# Fitting a helical minibinder to a MIP18 family-like domain

This site asks a binder to cover nonpolar side chains, spread over strands, loops and a helix, while accommodating the acidic and basic groups among them. The target is a MIP18 family-like domain-containing protein, and the binder is a 69-residue minibinder.

Target sequence: MDQLDSLYKGQEMPLQRDVNAISIPFGKSVTLTEDSIVSVMQAKGGTVSVGFEGRMFLIEGYDLDALGLESVPRATLPEHVDDEQLEAFIWEQLRTCFDPEIPVNIVDLGLVYGCRIEHLLNGETMVTIRMTLTAPGCGMGEVIAEDARRKIMGAAQVSKTHIEIVFDPPWSREMMTEEAKLELGMF

Starting binder sequence: SRAERGFRFLRRRGASDEFMVDLIKMSLRYFRDNPDEDLEELREEFEEAAEDWLDANPEFRPEVERALQ

The predicted pose of the binder on its target:
């Protein structure tokens, strides 16, 4: 039933394509290349942790095809929904996006400042997300932005998603929800 | 530290003691075998977090020490 139940620790598998994996425990995105031989370390919660060249990486459910498994489908939205439904979908997707180092979604971290939906003259729909970063770091911003973009593009009517990184207002820890602060041990 | 937050994240996601020990063994071997001034801060953060974890879970220290021989 669950394809992850068939995996065993130490099982070696070639990657079927390049995949963006998350390094453990530091949370950085690293591209693992096609044909790299990885070793299964743990399969749990819809994800697989693998060893490669002495390091560990997390492969997300939507990338399990890189291991020759069925990828977990991302959420989608059909083409003909109104802006209210589209925006609700967008916020739902943003709540599934996590900082690679902080296990709290970017909405609850207070990183998302706004969402704008534009219907262009050519009939295309463009989404712009204004968001910030907890600290300067080009690699971190691009990882989060790409994850958000990929998830928002699950809405069939969206032709382009632009993630705008802004620093005004500057982010502070007070922008986190109280629940997120408690989860991180911040009082 | 970033390493400490990573350890906490993994345990909240249900990482077993075995997984944590494997992570520590593999990562310490990696840093030993790949000395790199650019990785020094990450190595130090990891070593500190691993030492704290082993202090809290002392039954695994001998296994980790053997793995580094």
């Amino acid at each position: 039933m669950d394809q992850l139940d068939s995996l065993y620790k130490g099982q070696e598998m070639p990657l079927q394509r390049d995949v963006n994996a998350i390094s453990i425990p530091f949370g950085k995105s690293v591209t693992l290349t096609e044909d790299s031989i990885v070793s299964v370390m743990q399969a749990k919660g819809g994800t697989v942790s693998v060893g490669f060249e002495g390091r560990m990486f997390l492969i997300e459910g939507y990338d399990l095809d890189a291991l020759g498994l069925e990828s977990v489908p991302r959420a989608t939205l059909p083409e003909h929904v109104d802006d209210e439904q589209l925006e609700a979908f967008i916020w739902e997707q943003l709540r599934t996006c996590f900082d690679p180092e902080i296990p709290v979604n970017i909405v609850d971290l207070g990183l998302v400042y706004g969402c704008r939906i534009e219907h262009l003259l050519n009939g295309e729909t463009m989404v712009t997300i204004r968001m910030t970063l907890t600290a300067p770091g080009c690699g971190m911003g691009e990882v989060i932005a790409e994850d958000a973009r990929r998830k928002i593009m699950g809405a069939a009517q969206v032709s382009k998603t632009h993630i705008e990184i802004v620093f005004d207002p500057p982010w502070s820890r007070e922008m986190m929800t109280e629940e997120a602060k408690l989860e991180l041990g911040m009082f | 530290s970033r390493a400490e937050r990573g350890f906490r994240f993994l345990r909240r996601r249900g990482a077993s003691d075995e997984f944590m020990v494997d992570l520590i063994k593999m990562s310490l071997r990696y840093f030993r075998d790949n000395p790199d001034e650019d990785l020094e801060e990450l190595r130090e953060e990891f070593e500190e977090a691993a030492e704290d974890w082993l202090d809290a879970n002392p039954e695994f220290r001998p296994e980790v020490e053997r793995a580094l021989q």

All structures and shifts in binding described here are predicted, and none is measured. Each candidate is built on the running best, initially the starting design, and compared with it.

## F31Y

The F31Y change in helix 2 is predicted to improve binding. Binder Phe31 rests against target Phe26, whereas the more polar tyrosine only grazes it. Elsewhere, binder Arg2 no longer sits near the like charge of target Lys28. Reduced repulsion may therefore matter more than the ring contact. This candidate becomes the running best.

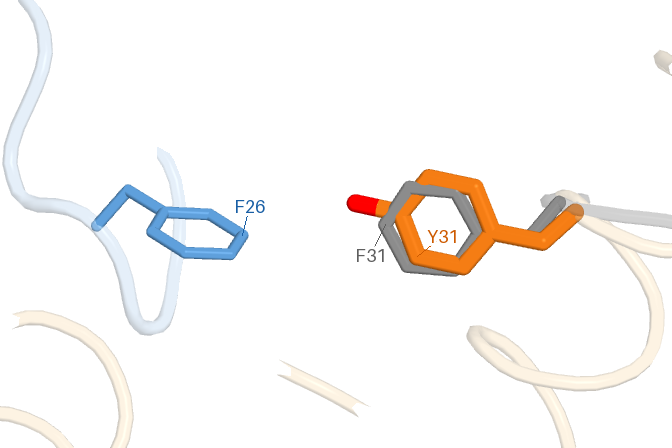
F31Y beside target Phe26, with the old side chain in gray, the new one in orange and the target in blue. Each close-up shows one of several predicted models, with close polar atoms joined by dashes; only those that persist from model to model count as bonds in the text.

## F9I and Y30W

Together, F9I in helix 1 and Y30W in helix 2 are predicted to impair binding severely. Binder Phe9 only brushes target Pro100, while Ile9 settles against target Met140 and Val143. Trp30 keeps the tyrosine's contacts with target Gly54 and Arg55. However, binder Arg5 loses its salt bridge to target Glu101, and binder Arg12 leaves target Pro103. Helix 1 may sit differently, but neither change can be blamed alone.

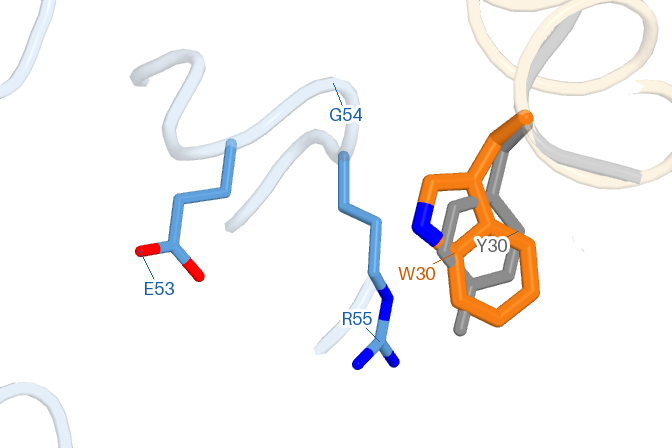
Y30W near target Glu53, Gly54 and Arg55, with the old binder laid onto the new pose.

## D22I

D22I, in helix 2, is predicted to diminish binding greatly. Binder Asp22 forms a salt bridge with target Lys9 and lies against target Met41. With isoleucine, the binder cannot be placed reliably. Isoleucine could plausibly suit a methionine neighbour, but it offers the lysine no countercharge, which may explain the loss.

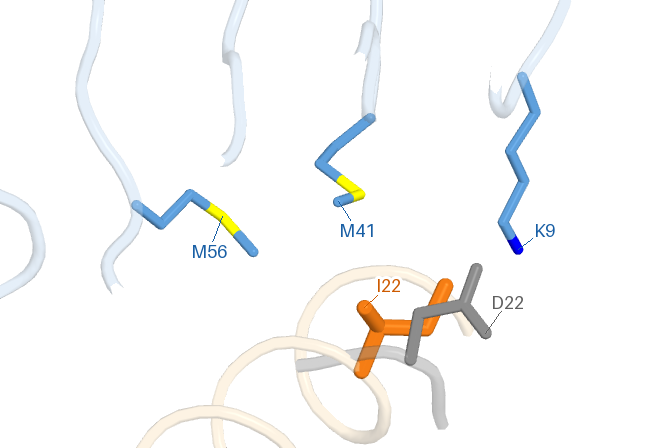
D22I with target Lys9, Met41 and Met56.

## Y30S

Shortening a helix 2 side chain through Y30S is predicted to impair binding. Binder Tyr30 lies across target Gly54 and Arg55. Serine keeps the Gly54 contact and hydrogen-bonds to the backbone of target Glu53, while binder Met26 gains contacts with target Gly51 and Arg55. These additions apparently do not make up for a longer side chain at position 30.

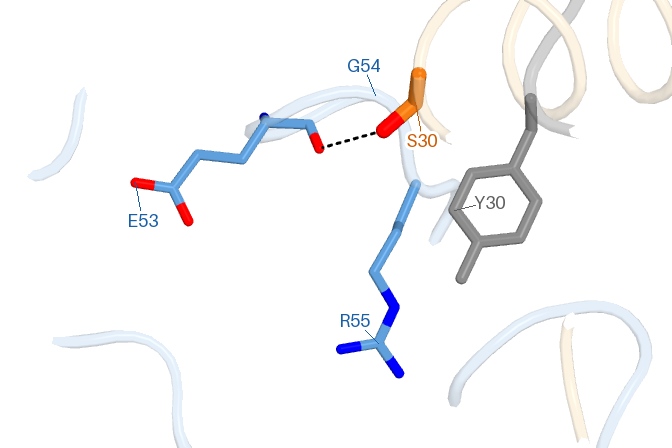
Y30S with target Glu53, Gly54 and Arg55.

## R13F and M26I

Combining R13F in helix 1 with M26I in helix 2 is predicted to diminish binding sharply. Binder Arg13 only skims target Lys44, Thr47 and Leu58, whereas binder Met26 fits against target Met41, Gly54 and Met56. The candidate has no dependable bound arrangement. A shorter, branched isoleucine might fail to follow methionine's flexible path, although the pair does not separate that effect from the lost charge.

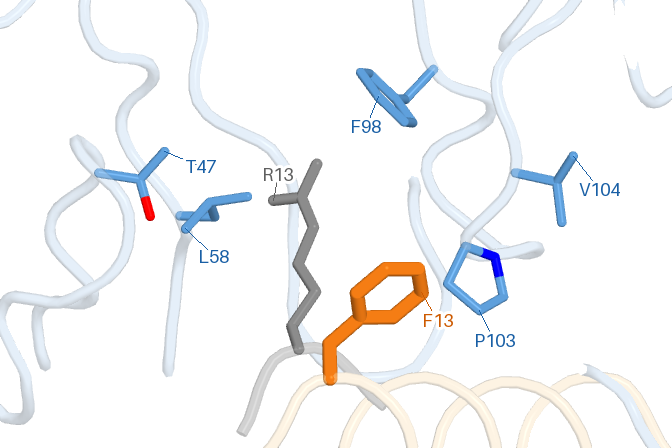
R13F near target Thr47, Leu58, Phe98, Pro103 and Val104, with the variant laid onto the earlier design's pose.

## L23I

L23I, an exchange of isomers in helix 2, is predicted to impair binding greatly. Binder Leu23 nestles against target Ile24 and Met56, and with Ile23 the binder's position becomes uncertain. Isoleucine branches closer to the backbone and favors helices less, so shape or helix stability probably matters here beyond hydrophobicity.

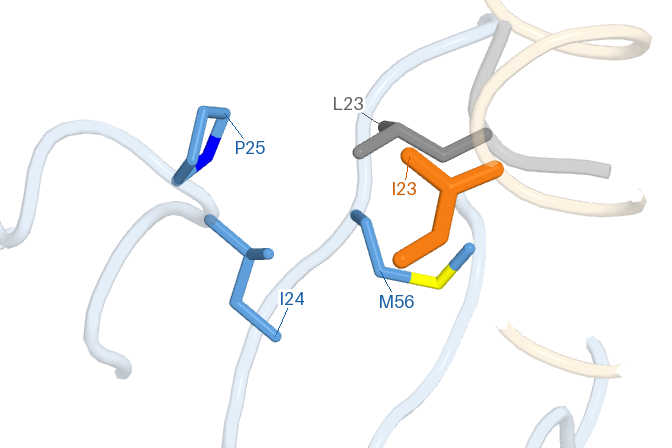
L23I with target Ile24, Pro25 and Met56.

## L42F

In helix 3, L42F is predicted to diminish binding. Binder Leu42 touches target Phe26, and phenylalanine reaches both that ring and target Lys28. Meanwhile, binder Arg2 again approaches Lys28, binder Arg5 loses its salt bridge to target Glu101, and binder Arg12 parts from target Pro103. The larger ring may gain local contact at the expense of helix 1.

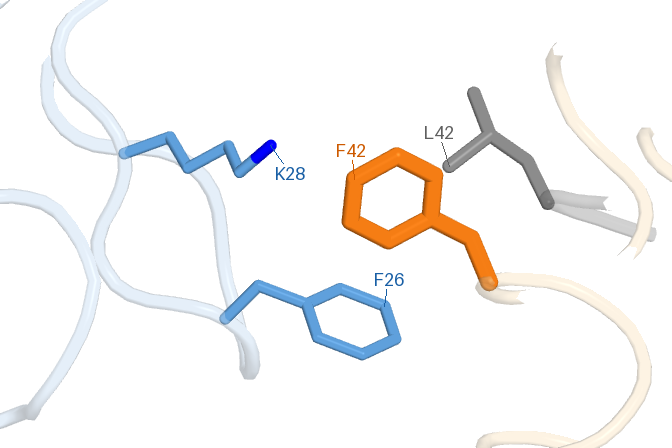
L42F with target Phe26 and Lys28.

## R2E and L42M

The candidate carrying R2E in helix 1 and L42M in helix 3 is predicted to impair binding. Binder Arg2 leans on target Phe26, while Glu2 instead forms a salt bridge with target Lys28. Met42 retains leucine's contact with Phe26, but binder Tyr30 loses target Arg55. The new charge pair may not repay the lost packing, though each change's share is unresolved.

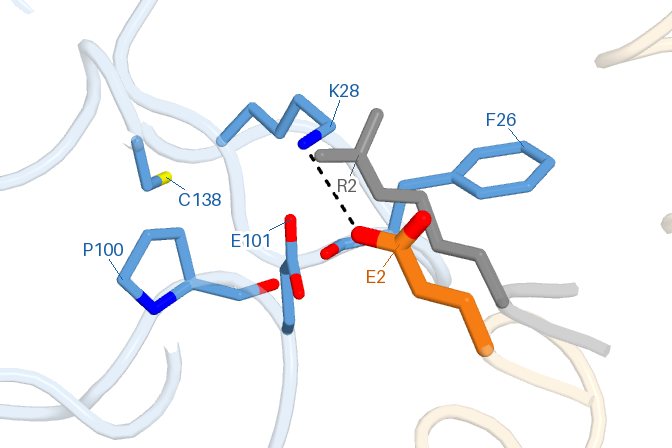
R2E with target Phe26, Lys28, Pro100, Glu101 and Cys138.

## G6L

Adding a side chain to helix 1 with G6L is predicted to diminish binding severely. Binder Gly6 lightly touches target Pro25, and no trustworthy placement emerges for the leucine variant. Glycine may let the helix approach more closely than a side chain allows.

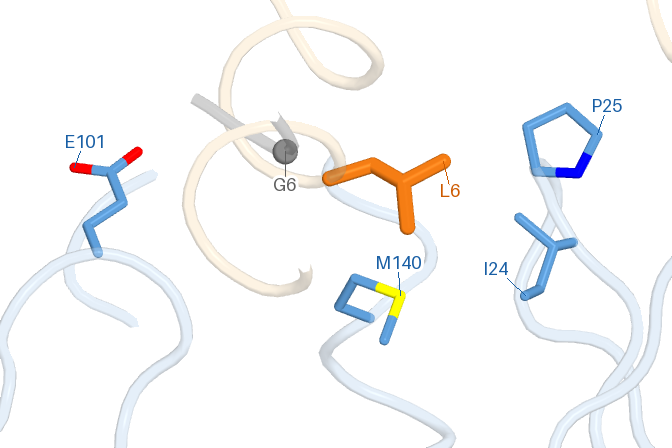
G6L with target Ile24, Pro25, Glu101 and Met140.

## R2F

R2F, near the start of helix 1, is predicted to impair binding markedly. Binder Arg2 lies against target Phe26, but phenylalanine makes only glancing contact with target Pro25 and Phe26. Binder Leu23 gains contact with Pro25. Arginine's long, cationic side chain may suit the aromatic ring better than a second ring does.

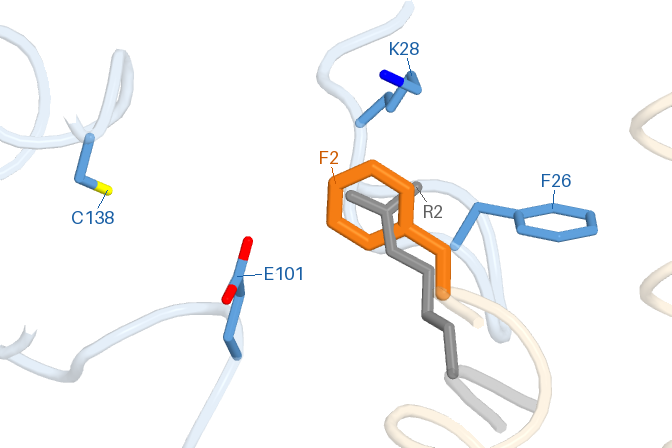
R2F with target Phe26, Lys28, Glu101 and Cys138.

## F19L

F19L, in helix 2, is predicted to boost binding. Binder Leu19 keeps phenylalanine's contacts with target Gln42, Ser49 and Met56, and adds target Met41. Binder Phe9 now reaches target Ile24 and Leu58, and the backbone of binder Gly14 hydrogen-bonds to Gln42, although binder Arg12 loses target Pro103. The smaller side chain may let the binder settle closer to the target's strands. F19L joins F31Y in the running best.

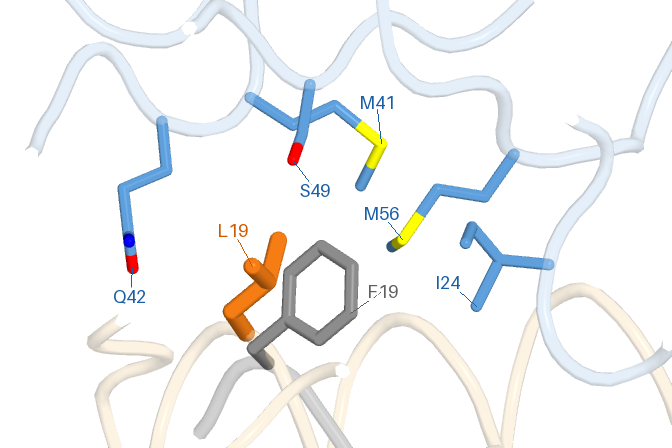
F19L with target Ile24, Met41, Gln42, Ser49 and Met56.

## R5F and Y30Q

With R5F in helix 1 and Y30Q in helix 2, predicted binding is essentially unchanged. Binder Arg5 now only grazes target Glu101, and Phe5 is similarly loose against target Pro100 and Met140. Gln30 trades tyrosine's packing against target Arg55 for light contact with target Glu53, Gly54 and Arg55. Binder Phe9 adds target Ile22. Small gains and losses may cancel, and neither change is kept.

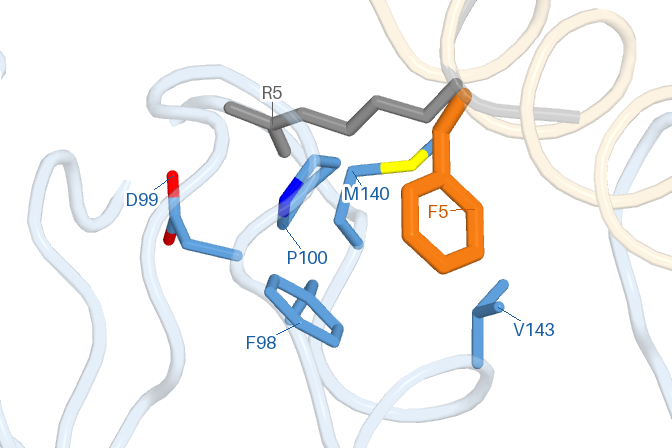
R5F near target Phe98, Asp99, Pro100, Met140 and Val143, with the old binder laid onto the new pose.

## G6A

G6A adds one methyl group to helix 1 and is predicted to impair binding greatly. Where binder Gly6 skims target Pro25, alanine presses against target Pro25 and Met140. Binder Phe7 then loses Pro25, and binder Phe9 loses target Ile24 and Leu58. Taken with G6L, this suggests that even a small side chain props the helix away from the surface.

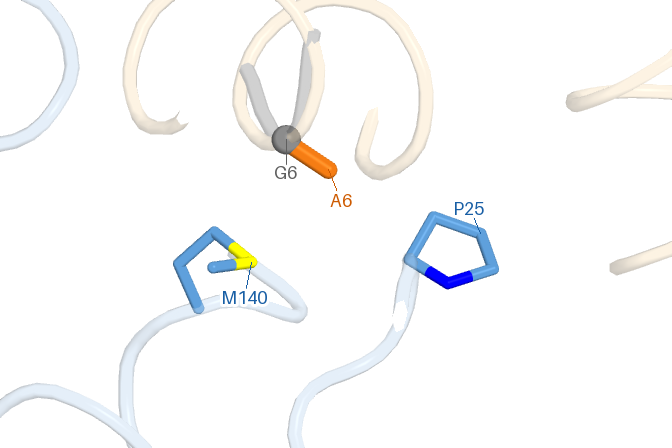
G6A near target Pro25 and Met140, with the old binder laid onto the new pose.

## S27E and L42E

Introducing S27E in helix 2 and L42E in helix 3 is predicted to improve binding. Binder Ser27 has no consistent partner on the target, whereas Glu27 lies against target Pro25 and forms a salt bridge with target Arg55. Glu42 preserves leucine's contact with target Phe26 and also pairs with Arg55. Binder Arg5 gains packing against target Glu101.

Glutamate seems to suit this region because its methylene groups cover nonpolar surface while its carboxylate reaches the arginine. Neither change is tested alone, and both enter the running best.

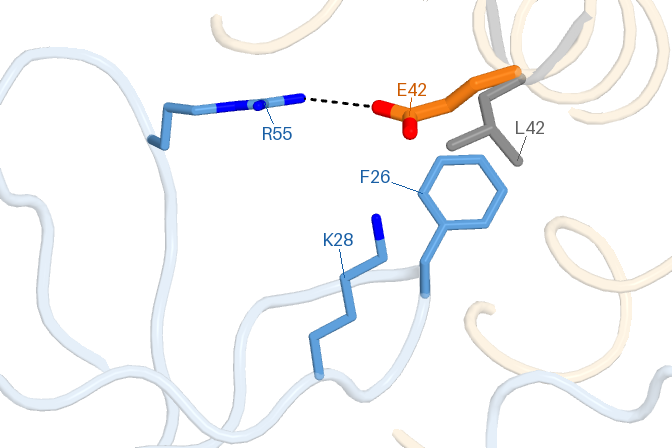
L42E near target Phe26, Lys28 and Arg55, with the old binder laid onto the new pose.

## R13Q

R13Q, in helix 1, is predicted to leave binding about the same. Binder Arg13 now forms a salt bridge with target Glu60, while glutamine merely brushes target Lys44, Thr47 and Leu58. That bridge appears to contribute little, perhaps because water competes for both charges. The running best retains Arg13.

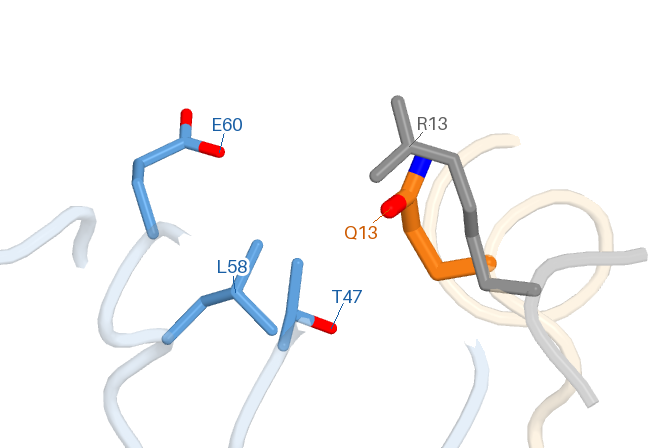
R13Q with target Thr47, Leu58 and Glu60.

## The resulting design and what the target wants

The best design overall carries F19L, S27E, F31Y and L42E, which together are predicted to improve binding greatly over the start. Its interface is modelled with confidence.

Final binder sequence: SRAERGFRFLRRRGASDELMVDLIKMELRYYRDNPDEDLEEEREEFEEAAEDWLDANPEFRPEVERALQ

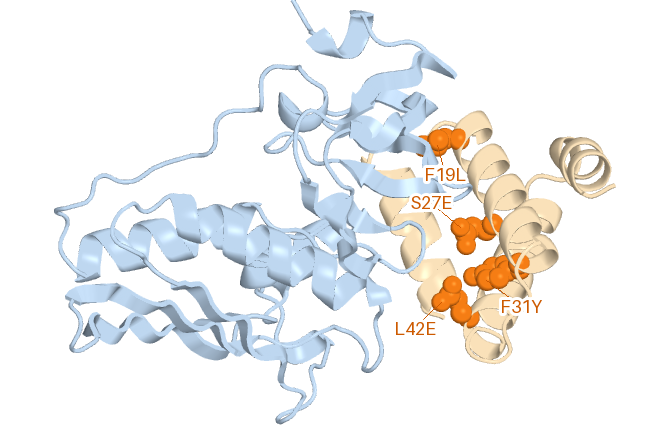
The whole final complex, with the target in pale blue, the binder in pale orange and the side chains that differ from the start as orange spheres.

The predictions favor a closely fitted nonpolar core. Binder Leu19, Leu23 and Met26 gather around target Met56, with leucine preferred over phenylalanine at 19 and over isoleucine at 23. On helix 1, glycine at 6 appears to leave room for binder Phe7 to reach target Pro25, and for binder Phe9 to reach target Ile24 and Leu58.

Around that core, the predictions favor charged side chains that also pack: binder Asp22 pairing with target Lys9, binder Glu27 and Glu42 pairing with target Arg55, and binder Arg2 against target Phe26. In the binder, tyrosine is preferred to serine at 30 and to phenylalanine at 31, while position 13 accepts arginine or glutamine.

They disfavor added bulk at binder position 6, isoleucine at 22 or 23, and phenylalanine at 2 or 42. A new local contact is worth weighing against whatever the rest of the interface gives up.